# Designing a minibinder for a halobacterial DUF2267 protein

A proline sits at the start of a short helix, its nonpolar ring set in a surface rich in aspartate and glutamate. It marks the site considered here, on a DUF2267 domain-containing protein from Halobacteria.

Target sequence: MTMLVDAVRRHAEYESDEEARDAVEAVLAALDRRIAKGEVQDLVEALPQKWEVPDREEVPEEATPLDQDEFVEYVAERAGVDRERAYDYVESVFGGMADVAPEEFDRAATQFSPDYERLLVDVDIEVSLE

Starting minibinder: PSIIEIALDVLQKFIDRFGRIGKRYGSERADRRYKYIERMRRIHKKRAEEGEDPEQIRNQLLEIIEWAEEQQ

Computed backbone of the complex, before any changes:
């Protein structure tokens, strides 16, 4: 059984498990804004450990049709990182979720518009070592 | 054949086309498009087999087809 944080850390460099957990939480908050909340809940319930969507009450009930750039920017704002780091967070958290809960991630992925194509293909990219 | 089946067949044609371009010319863009469409086709085919909302599946597949047409 692979824990989500371990899977996330295979897809990007993280200084600690705590940073990786913060990334997961920021991406979950962004998902809660971008896709149907029932889909987010199904995804969270399929993860190998207990996760909760942070600050869910502050997120609008209806999904907001963020494009890829806006989604990444929302993660950047939630996590307090620049856009480039936020992209790494999204890519690695998506990759980790796809590793540990592939069916549920695939269902969530159907709700993104095709401009997310790069993020949805890049989930298989692991951290390169030289 | 159902509209969903037709849409899945259309996506397969895009997969084949972009796959050939990516292999023949080494195009990373064509390769990325083929992989994305292949993933989405697989996912929606499974959703349809499991009896999920056919109107939603159809609309999502048509959106991908429109996007794929724009990439040619």
């Amino acid at each position: 059984m692979t824990m989500l944080v371990d899977a996330v850390r295979r897809h990007a460099e993280y200084e600690s498990d705590e940073e990786a957990r913060d990334a997961v939480e920021a991406v979950l908050a962004a998902l809660d804004r971008r896709i149907a909340k029932g889909e987010v809940q199904d995804l969270v319930e399929a993860l190998p450990q207990k996760w909760e969507v942070p600050d869910r009450e502050e997120v609008p009930e209806e999904a907001t049709p963020l494009d890829q750039d806006e989604f990444v920017e929302y993660v950047a704002e939630r996590a307090g990182v620049d856009r480039e780091r936020a992209y790494d967070y999204v890519e690695s958290v998506f990759g980790g979720m796809a590793d540990v809960a592939p069916e549920e991630f695939d269902r969530a992925a159907t709700q993104f518009s095709p401009d997310y194509e790069r993020l949805l293909v890049d989930v298989d990219i692991e951290v390169s070592l030289e | 054949p159902s509209i969903i089946e037709i849409a899945l067949d259309v996506l397969q044609k895009f997969i084949d086309r972009f796959g050939r371009i990516g292999k023949r010319y080494g195009s990373e863009r064509a390769d990325r498009r083929y992989k994305y469409i292949e993933r989405m086709r697989r996912i929606h085919k499974k959703r349809a087999e499991e009896g999920e909302d056919p109107e939603q599946i159809r609309n999502q597949l048509l959106e991908i087809i429109e996007w794929a047409e724009e990439q040619q």

Nothing described here has been made or assayed, and all structures and effects on binding are computed predictions.

The binder has 72 residues, so every higher residue number belongs to the target, including that proline, P114. Binder helix 2 runs along the site, from E117 and V121 at one end to D106 and T110 toward the other, while helix 3 meets T110, P114 and E117. Each mutant is compared with the parent sequence, meaning the best design so far.

## The stretch from T110 to D122

The mutation R32->K is expected to hurt. In the parent sequence, R32 of helix 2 lies against E117, R118 and V121 and forms salt bridges with E117 and D122, although it is also near the positive R118. The lysine mutant cannot be placed reliably on the target. Lysine may keep the repulsion from R118 while bridging the acids less well than arginine's broad guanidinium group.

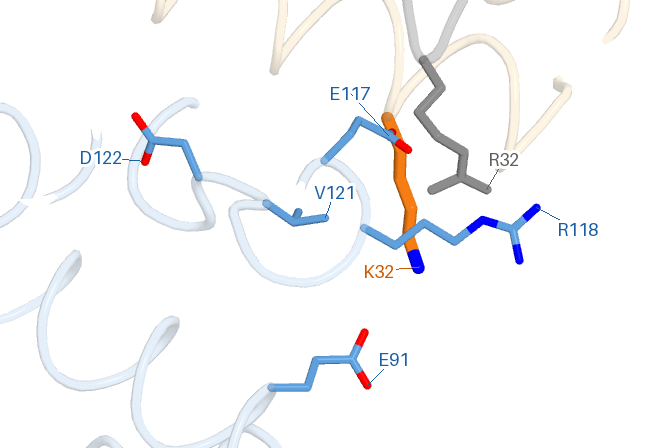
R32->K near target E117, R118, V121 and D122, with the old side chain in gray, the new one in orange and target residues in blue. In every panel, a dashed line is a polar contact in that particular model; a bond that most other predictions lack is treated as absent in the text.

With Y36->Q, predicted affinity falls sharply. One turn along helix 2, the tyrosine rests against P114, E117 and L120. Glutamine is flexible and polar, with no ring to lay against proline and leucine. The mutant has no dependable binding arrangement, which suggests that it lacks something specific that tyrosine supplies.

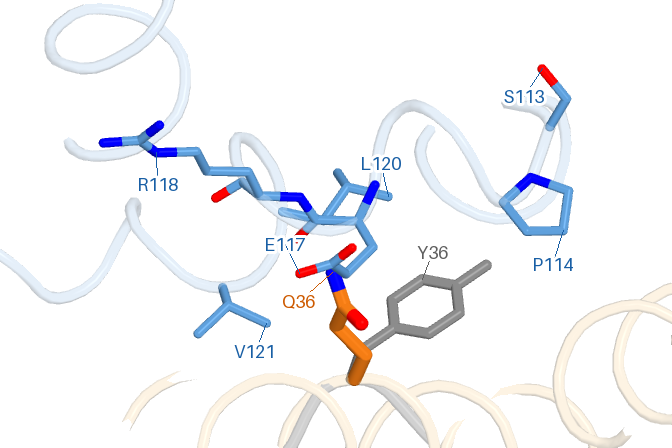
Y36->Q overlaid on the parent's pose, with target P114, E117, L120 and V121.

Q60->H, in helix 3, is predicted to bind worse. The glutamine makes a hydrogen bond to the backbone of T110, and with histidine the binder's position becomes uncertain. A backbone partner has little freedom to adjust, so the shorter, stiffer histidine may fail to reach it at a suitable angle. The parent sequence is still the starting design.

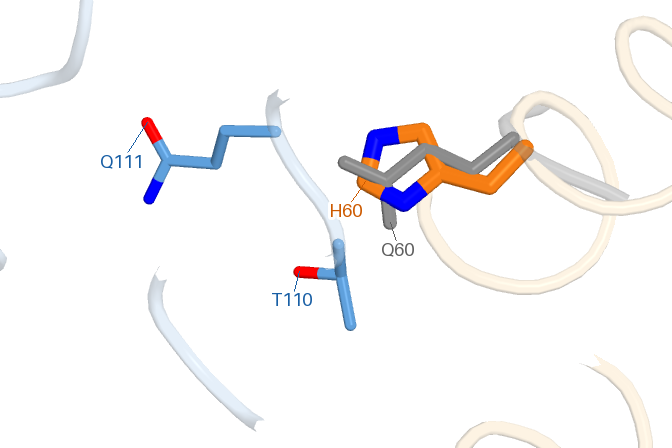
Q60->H beside target T110 and Q111.

## The patch between D106 and D124

The next mutant combines E38->S with R39->Y, and the modelled interface improves greatly. Position 38 of helix 2 has no lasting contact with the target as either residue. R39 forms salt bridges with D106 and D124, whereas Y39 hydrogen-bonds to D106 and lies against D106, A109 and D124.

A tyrosine can cover nonpolar surface while still offering an aspartate a polar partner. That makes it the likelier source of the gain, though the two mutations are not separated here. Both enter the parent sequence.

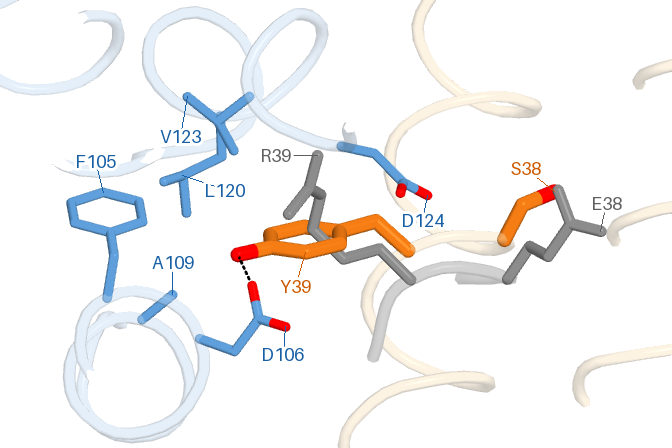
R39->Y, made together with E38->S, at the target patch containing D106, A109 and D124.

For Y39->F, the predicted effect is negative. Phenylalanine differs only in lacking the hydroxyl, yet it keeps just the contact with A109. The hydrogen bond to D106 goes, as does the packing against D106 and D124. The hydroxyl seems to hold the ring in place among the acids, and Y39 stays.

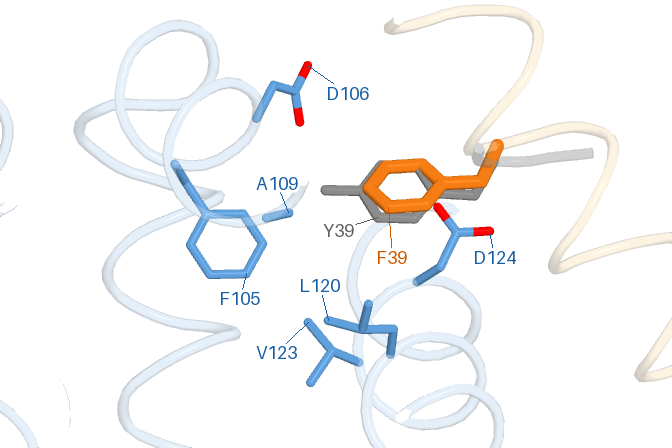
Y39->F near target D106, A109, L120 and D124.

## Along the face of helix 2

R32->M is expected to help. In the current parent sequence, R32 pairs with E117 and touches R118 and V121, with its charge close to that of R118. Methionine gives up the salt bridge but lies against all of these residues. Nearby, binder R33 gains packing and a salt bridge with E117, and K35 gains a salt bridge with D122.

Unlike lysine, methionine removes the positive charge while keeping a long, flexible side chain. The likely benefit is nonpolar contact without repulsion, with neighbors taking care of the acids. M32 is carried forward.

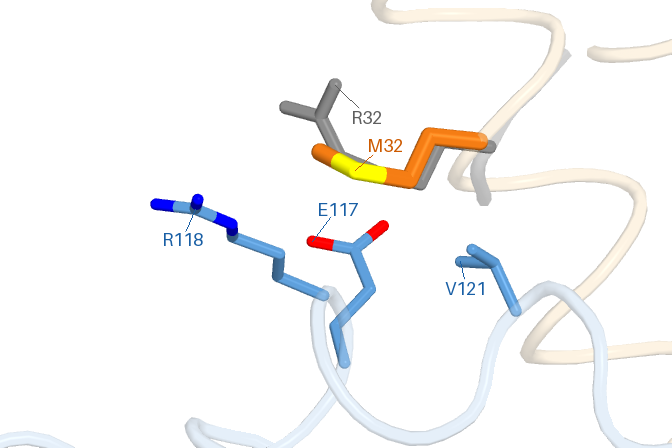
R32->M against target E117, R118 and V121.

Predicted affinity drops steeply with H44->K. The histidine, farther along helix 2, sits against T110, and the lysine mutant finds no well-defined place on the target. A long, charged chain may be a poor substitute for a compact ring beside this small, uncharged residue.

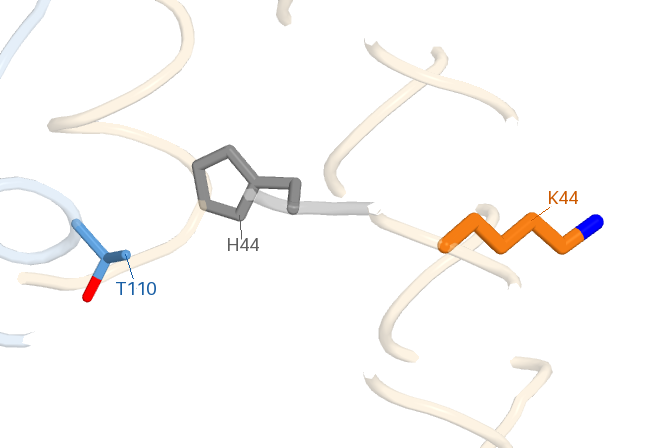
H44->K overlaid on the parent's pose, next to target T110.

Y39->W makes the modelled interface deteriorate badly. In this parent sequence, the tyrosine hydrogen-bonds to D106 and touches D106, A109, L120, V123 and D124. Tryptophan keeps a hydrogen bond to D106 and reaches F105, but no longer lies against D106 or V123.

The changes spread along the binder helix: R33 loses its packing with E117, K35 its salt bridge with D122, and Y36 its contact with L120. The larger ring probably fits only at its neighbors' expense, so a hydrogen bond to D106 is not sufficient by itself.

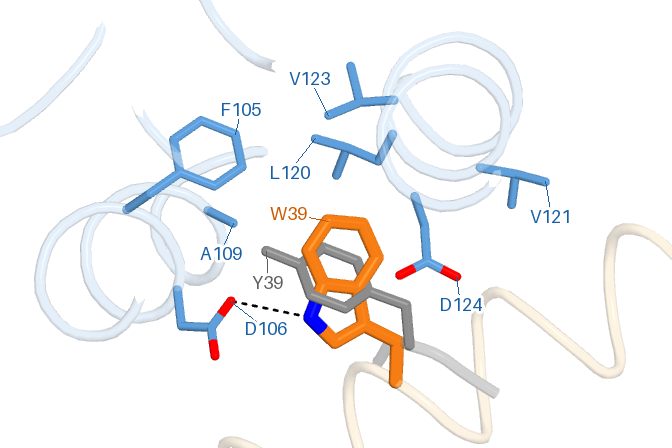
Y39->W among target F105, D106, A109, L120, V123 and D124.

The H44->E mutant is predicted to bind much worse. The ring that meets T110 gives way to a carboxylate, and no trustworthy complex emerges. Since lysine fares poorly too, the sign of the charge is unlikely to be the explanation. This position appears to prefer histidine's shape, its largely neutral state, or both.

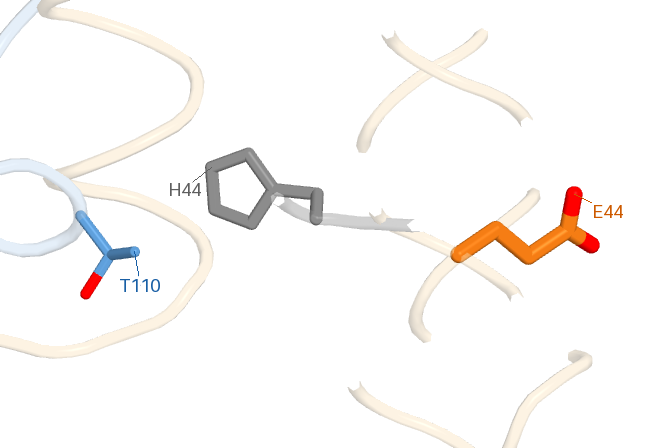
H44->E overlaid on the parent's pose, next to target T110.

Y36->F has a strongly negative predicted effect. Phenylalanine retains a ring that could cover P114, E117 and L120, yet the mutant's placement is unreliable. The contacts do not explain this, because Y36 shows no hydrogen bond to the target. Taken with the glutamine result, it suggests that both ring and hydroxyl matter.

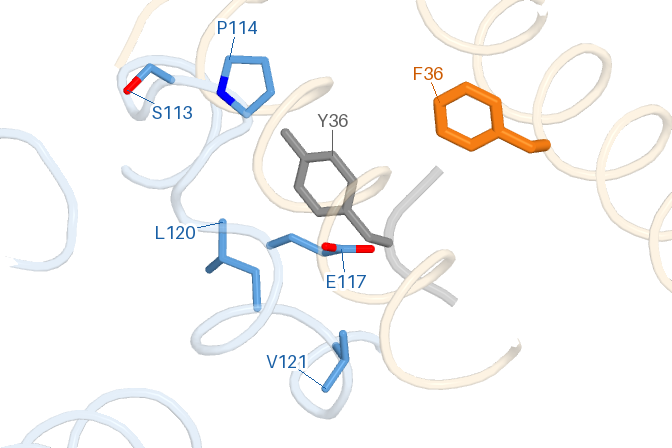
Y36->F overlaid on the parent's pose, with target P114, E117, L120 and V121.

Together, Y39->N and I43->Y are expected to hurt considerably. In the parent sequence, Y39 spans the patch from D106 to D124, and I43, a turn away, rests against D106 and T110. The mutant has no convincing bound arrangement. Asparagine may be too short to fill the patch and tyrosine too bulky for the isoleucine's place, but their effects cannot be told apart.

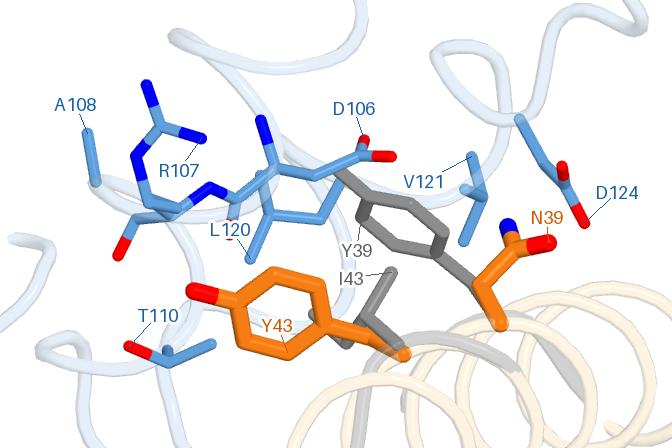
Y39->N and I43->Y overlaid on the parent's pose, near target D106, T110, L120 and D124.

Pairing Y39->F with I43->M also sends predicted affinity far down, and leaves the binder's position unresolved. This mutant removes the hydroxyl that bonds to D106 and replaces the branched side chain against D106 and T110 with a more flexible one. Y39->F alone is unfavorable in an earlier parent, so the loss cannot simply be assigned to methionine. Y39 and I43 both remain.

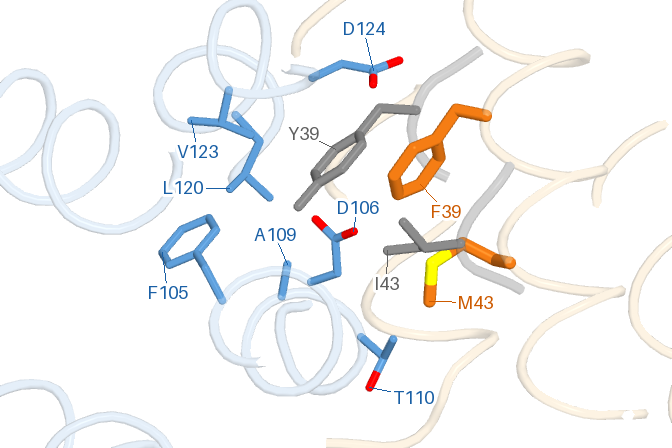
Y39->F and I43->M overlaid on the parent's pose, near target D106, A109, T110 and D124.

## The charged residues E117 and R107

With R33->H, the modelled interface improves. R33, in helix 2, meets E117 through packing, a salt bridge and a hydrogen bond involving the backbone. Histidine keeps the backbone bond and replaces the other interactions with a side-chain hydrogen bond.

The contacts alone do not show why this trade is favorable. One possibility is that a shorter side chain loses less freedom when it engages the glutamate. H33 joins the parent sequence.

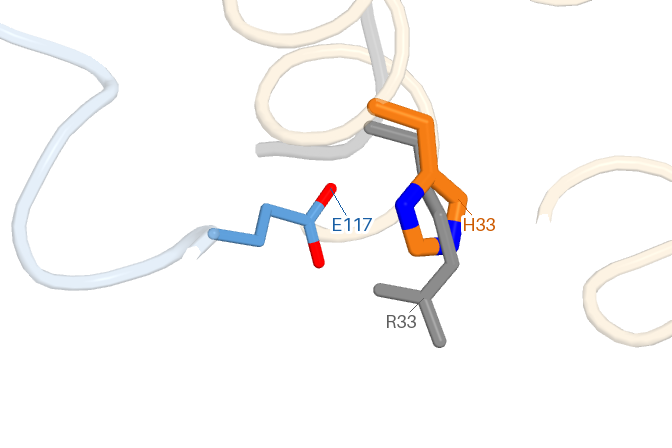
R33->H beside target E117.

A mutant carrying H33->E and E52->D is predicted to bind worse. The hydrogen bonds from position 33 to E117 disappear, leaving one negative charge near another. In the binder loop, D52 preserves the salt bridge that E52 makes with R107. Elsewhere, K35 loses its salt bridge with D122, Y39 its contact with V123, and R42 its salt bridge with D124. Repulsion at E117 is a plausible cause, although this mutant alone cannot establish it.

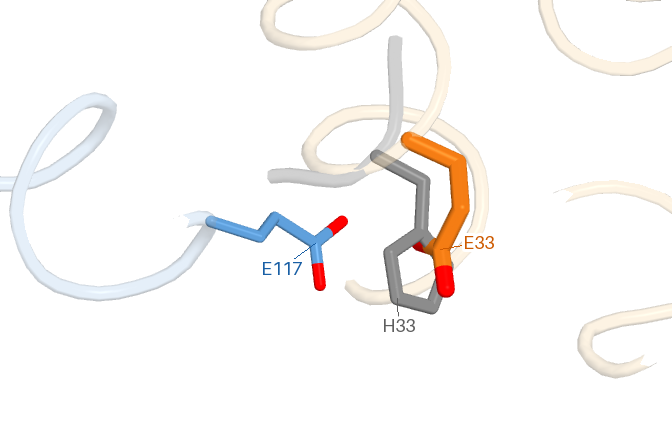
H33->E beside target E117.

On its own, E52->D leaves predicted affinity essentially unchanged. Both acids pair with R107, perhaps because the loop and the arginine can absorb the difference in length. This points to H33->E as the main source of the previous loss. The parent sequence keeps E52.

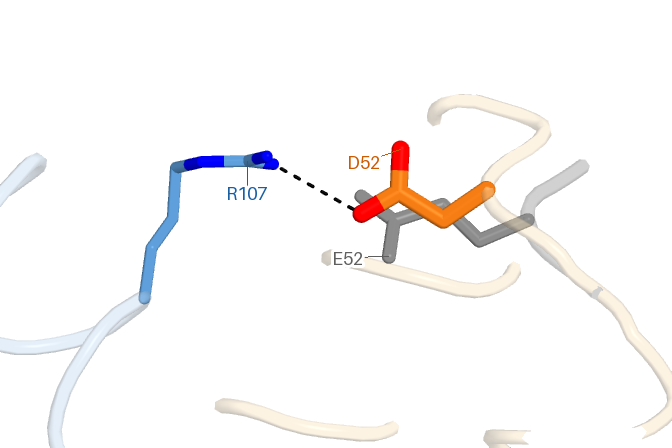
E52->D beside target R107.

## Around P114, A109 and E126

The predicted effect of I64->Y is negative. I64, in helix 3, only grazes P114, and tyrosine makes a fuller contact with the proline. At the same time, binder R47 loses its contact with T110. The added bulk may disturb the way the two binder helices sit on the target, costing more than the new contact returns.

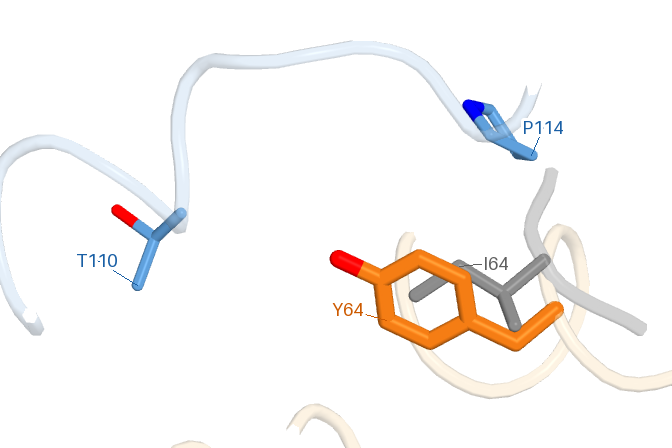
I64->Y near target P114 and T110.

M40->E with E52->L is predicted to bind far worse. M40, in helix 2, lightly brushes A109 and L120, while E52 pairs with R107. The mutant cannot be positioned with any certainty. It puts a charge beside nonpolar residues and also removes a salt bridge partner, and either change could be responsible.

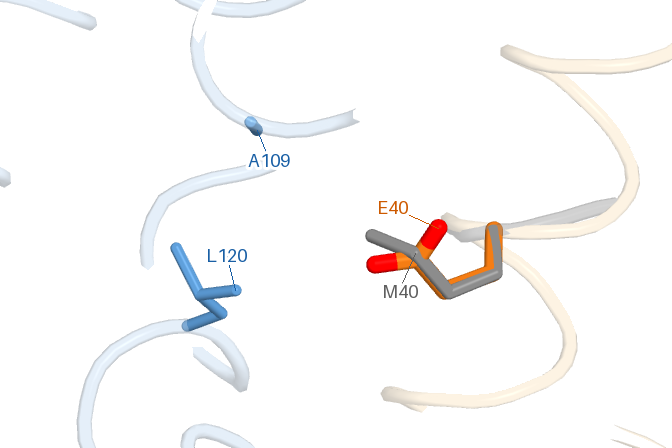
M40->E overlaid on the parent's pose, near target A109 and L120.

Under R42->Y, the modelled interface deteriorates severely. R42 of helix 2 forms salt bridges with D106 and D124 and lies against E126, whereas tyrosine keeps no persistent contact with the target. The binder shifts, K35 loses its salt bridge with D122, and Y39 no longer touches V123 or D124.

The same exchange is part of a favorable mutant at position 39, where the ring can reach A109. Position 42 faces a cluster of acids, which appears to call for a positive charge.

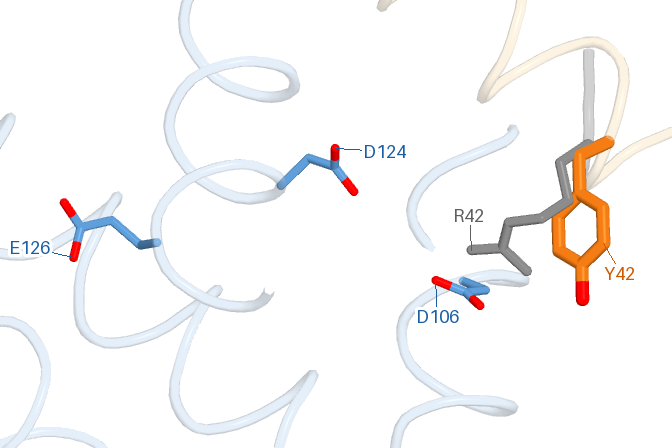
R42->Y near target D106, D124 and E126.

## What the target wants from a binder

The best design overall carries R32->M, R33->H, E38->S and R39->Y. It is predicted to bind far better than the starting design, and its interface is modelled with confidence.

Final minibinder: PSIIEIALDVLQKFIDRFGRIGKRYGSERADMHYKYISYMRRIHKKRAEEGEDPEQIRNQLLEIIEWAEEQQ

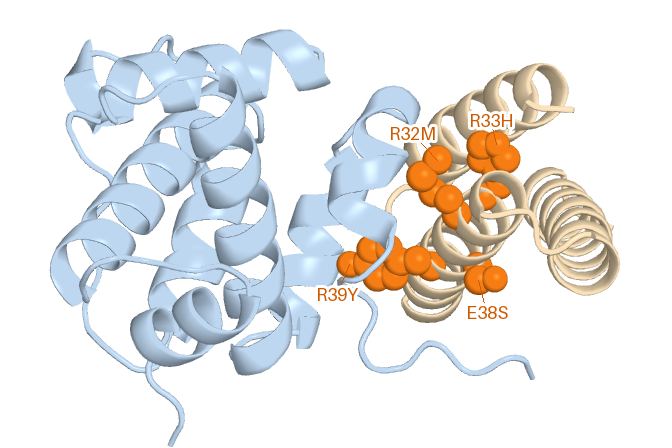
The final complex, with the target in pale blue, the binder in pale orange and the side chains that differ from the start as orange spheres.

The predictions favor tyrosines at binder positions 36 and 39 of helix 2. Y36 covers P114, E117 and L120, while Y39 lies over A109, V123 and D124 and hydrogen-bonds to D106. Phenylalanine falls short at both positions, as do glutamine at 36 and tryptophan at 39.

Near E117 and R118, the preferred pairing is a nonpolar methionine at 32 and a hydrogen-bonding histidine at 33. Around T110, the models favor keeping H44 and the glutamine at 60 that reaches the target's backbone. I43 and R47 also contact T110, and E63 and W67 meet P114, although none of these is mutated alone.

Charge appears most useful where it has a clear partner: R42 with D106 and D124, K35 with D122, and either acid at 52 with R107. The predictions argue against lysine beside R118, an acid facing E117, lysine or glutamate at 44, and bulky rings at 42 or 64. On this acidic surface, they favor side chains that fit their own patch and leave their neighbors' contacts intact.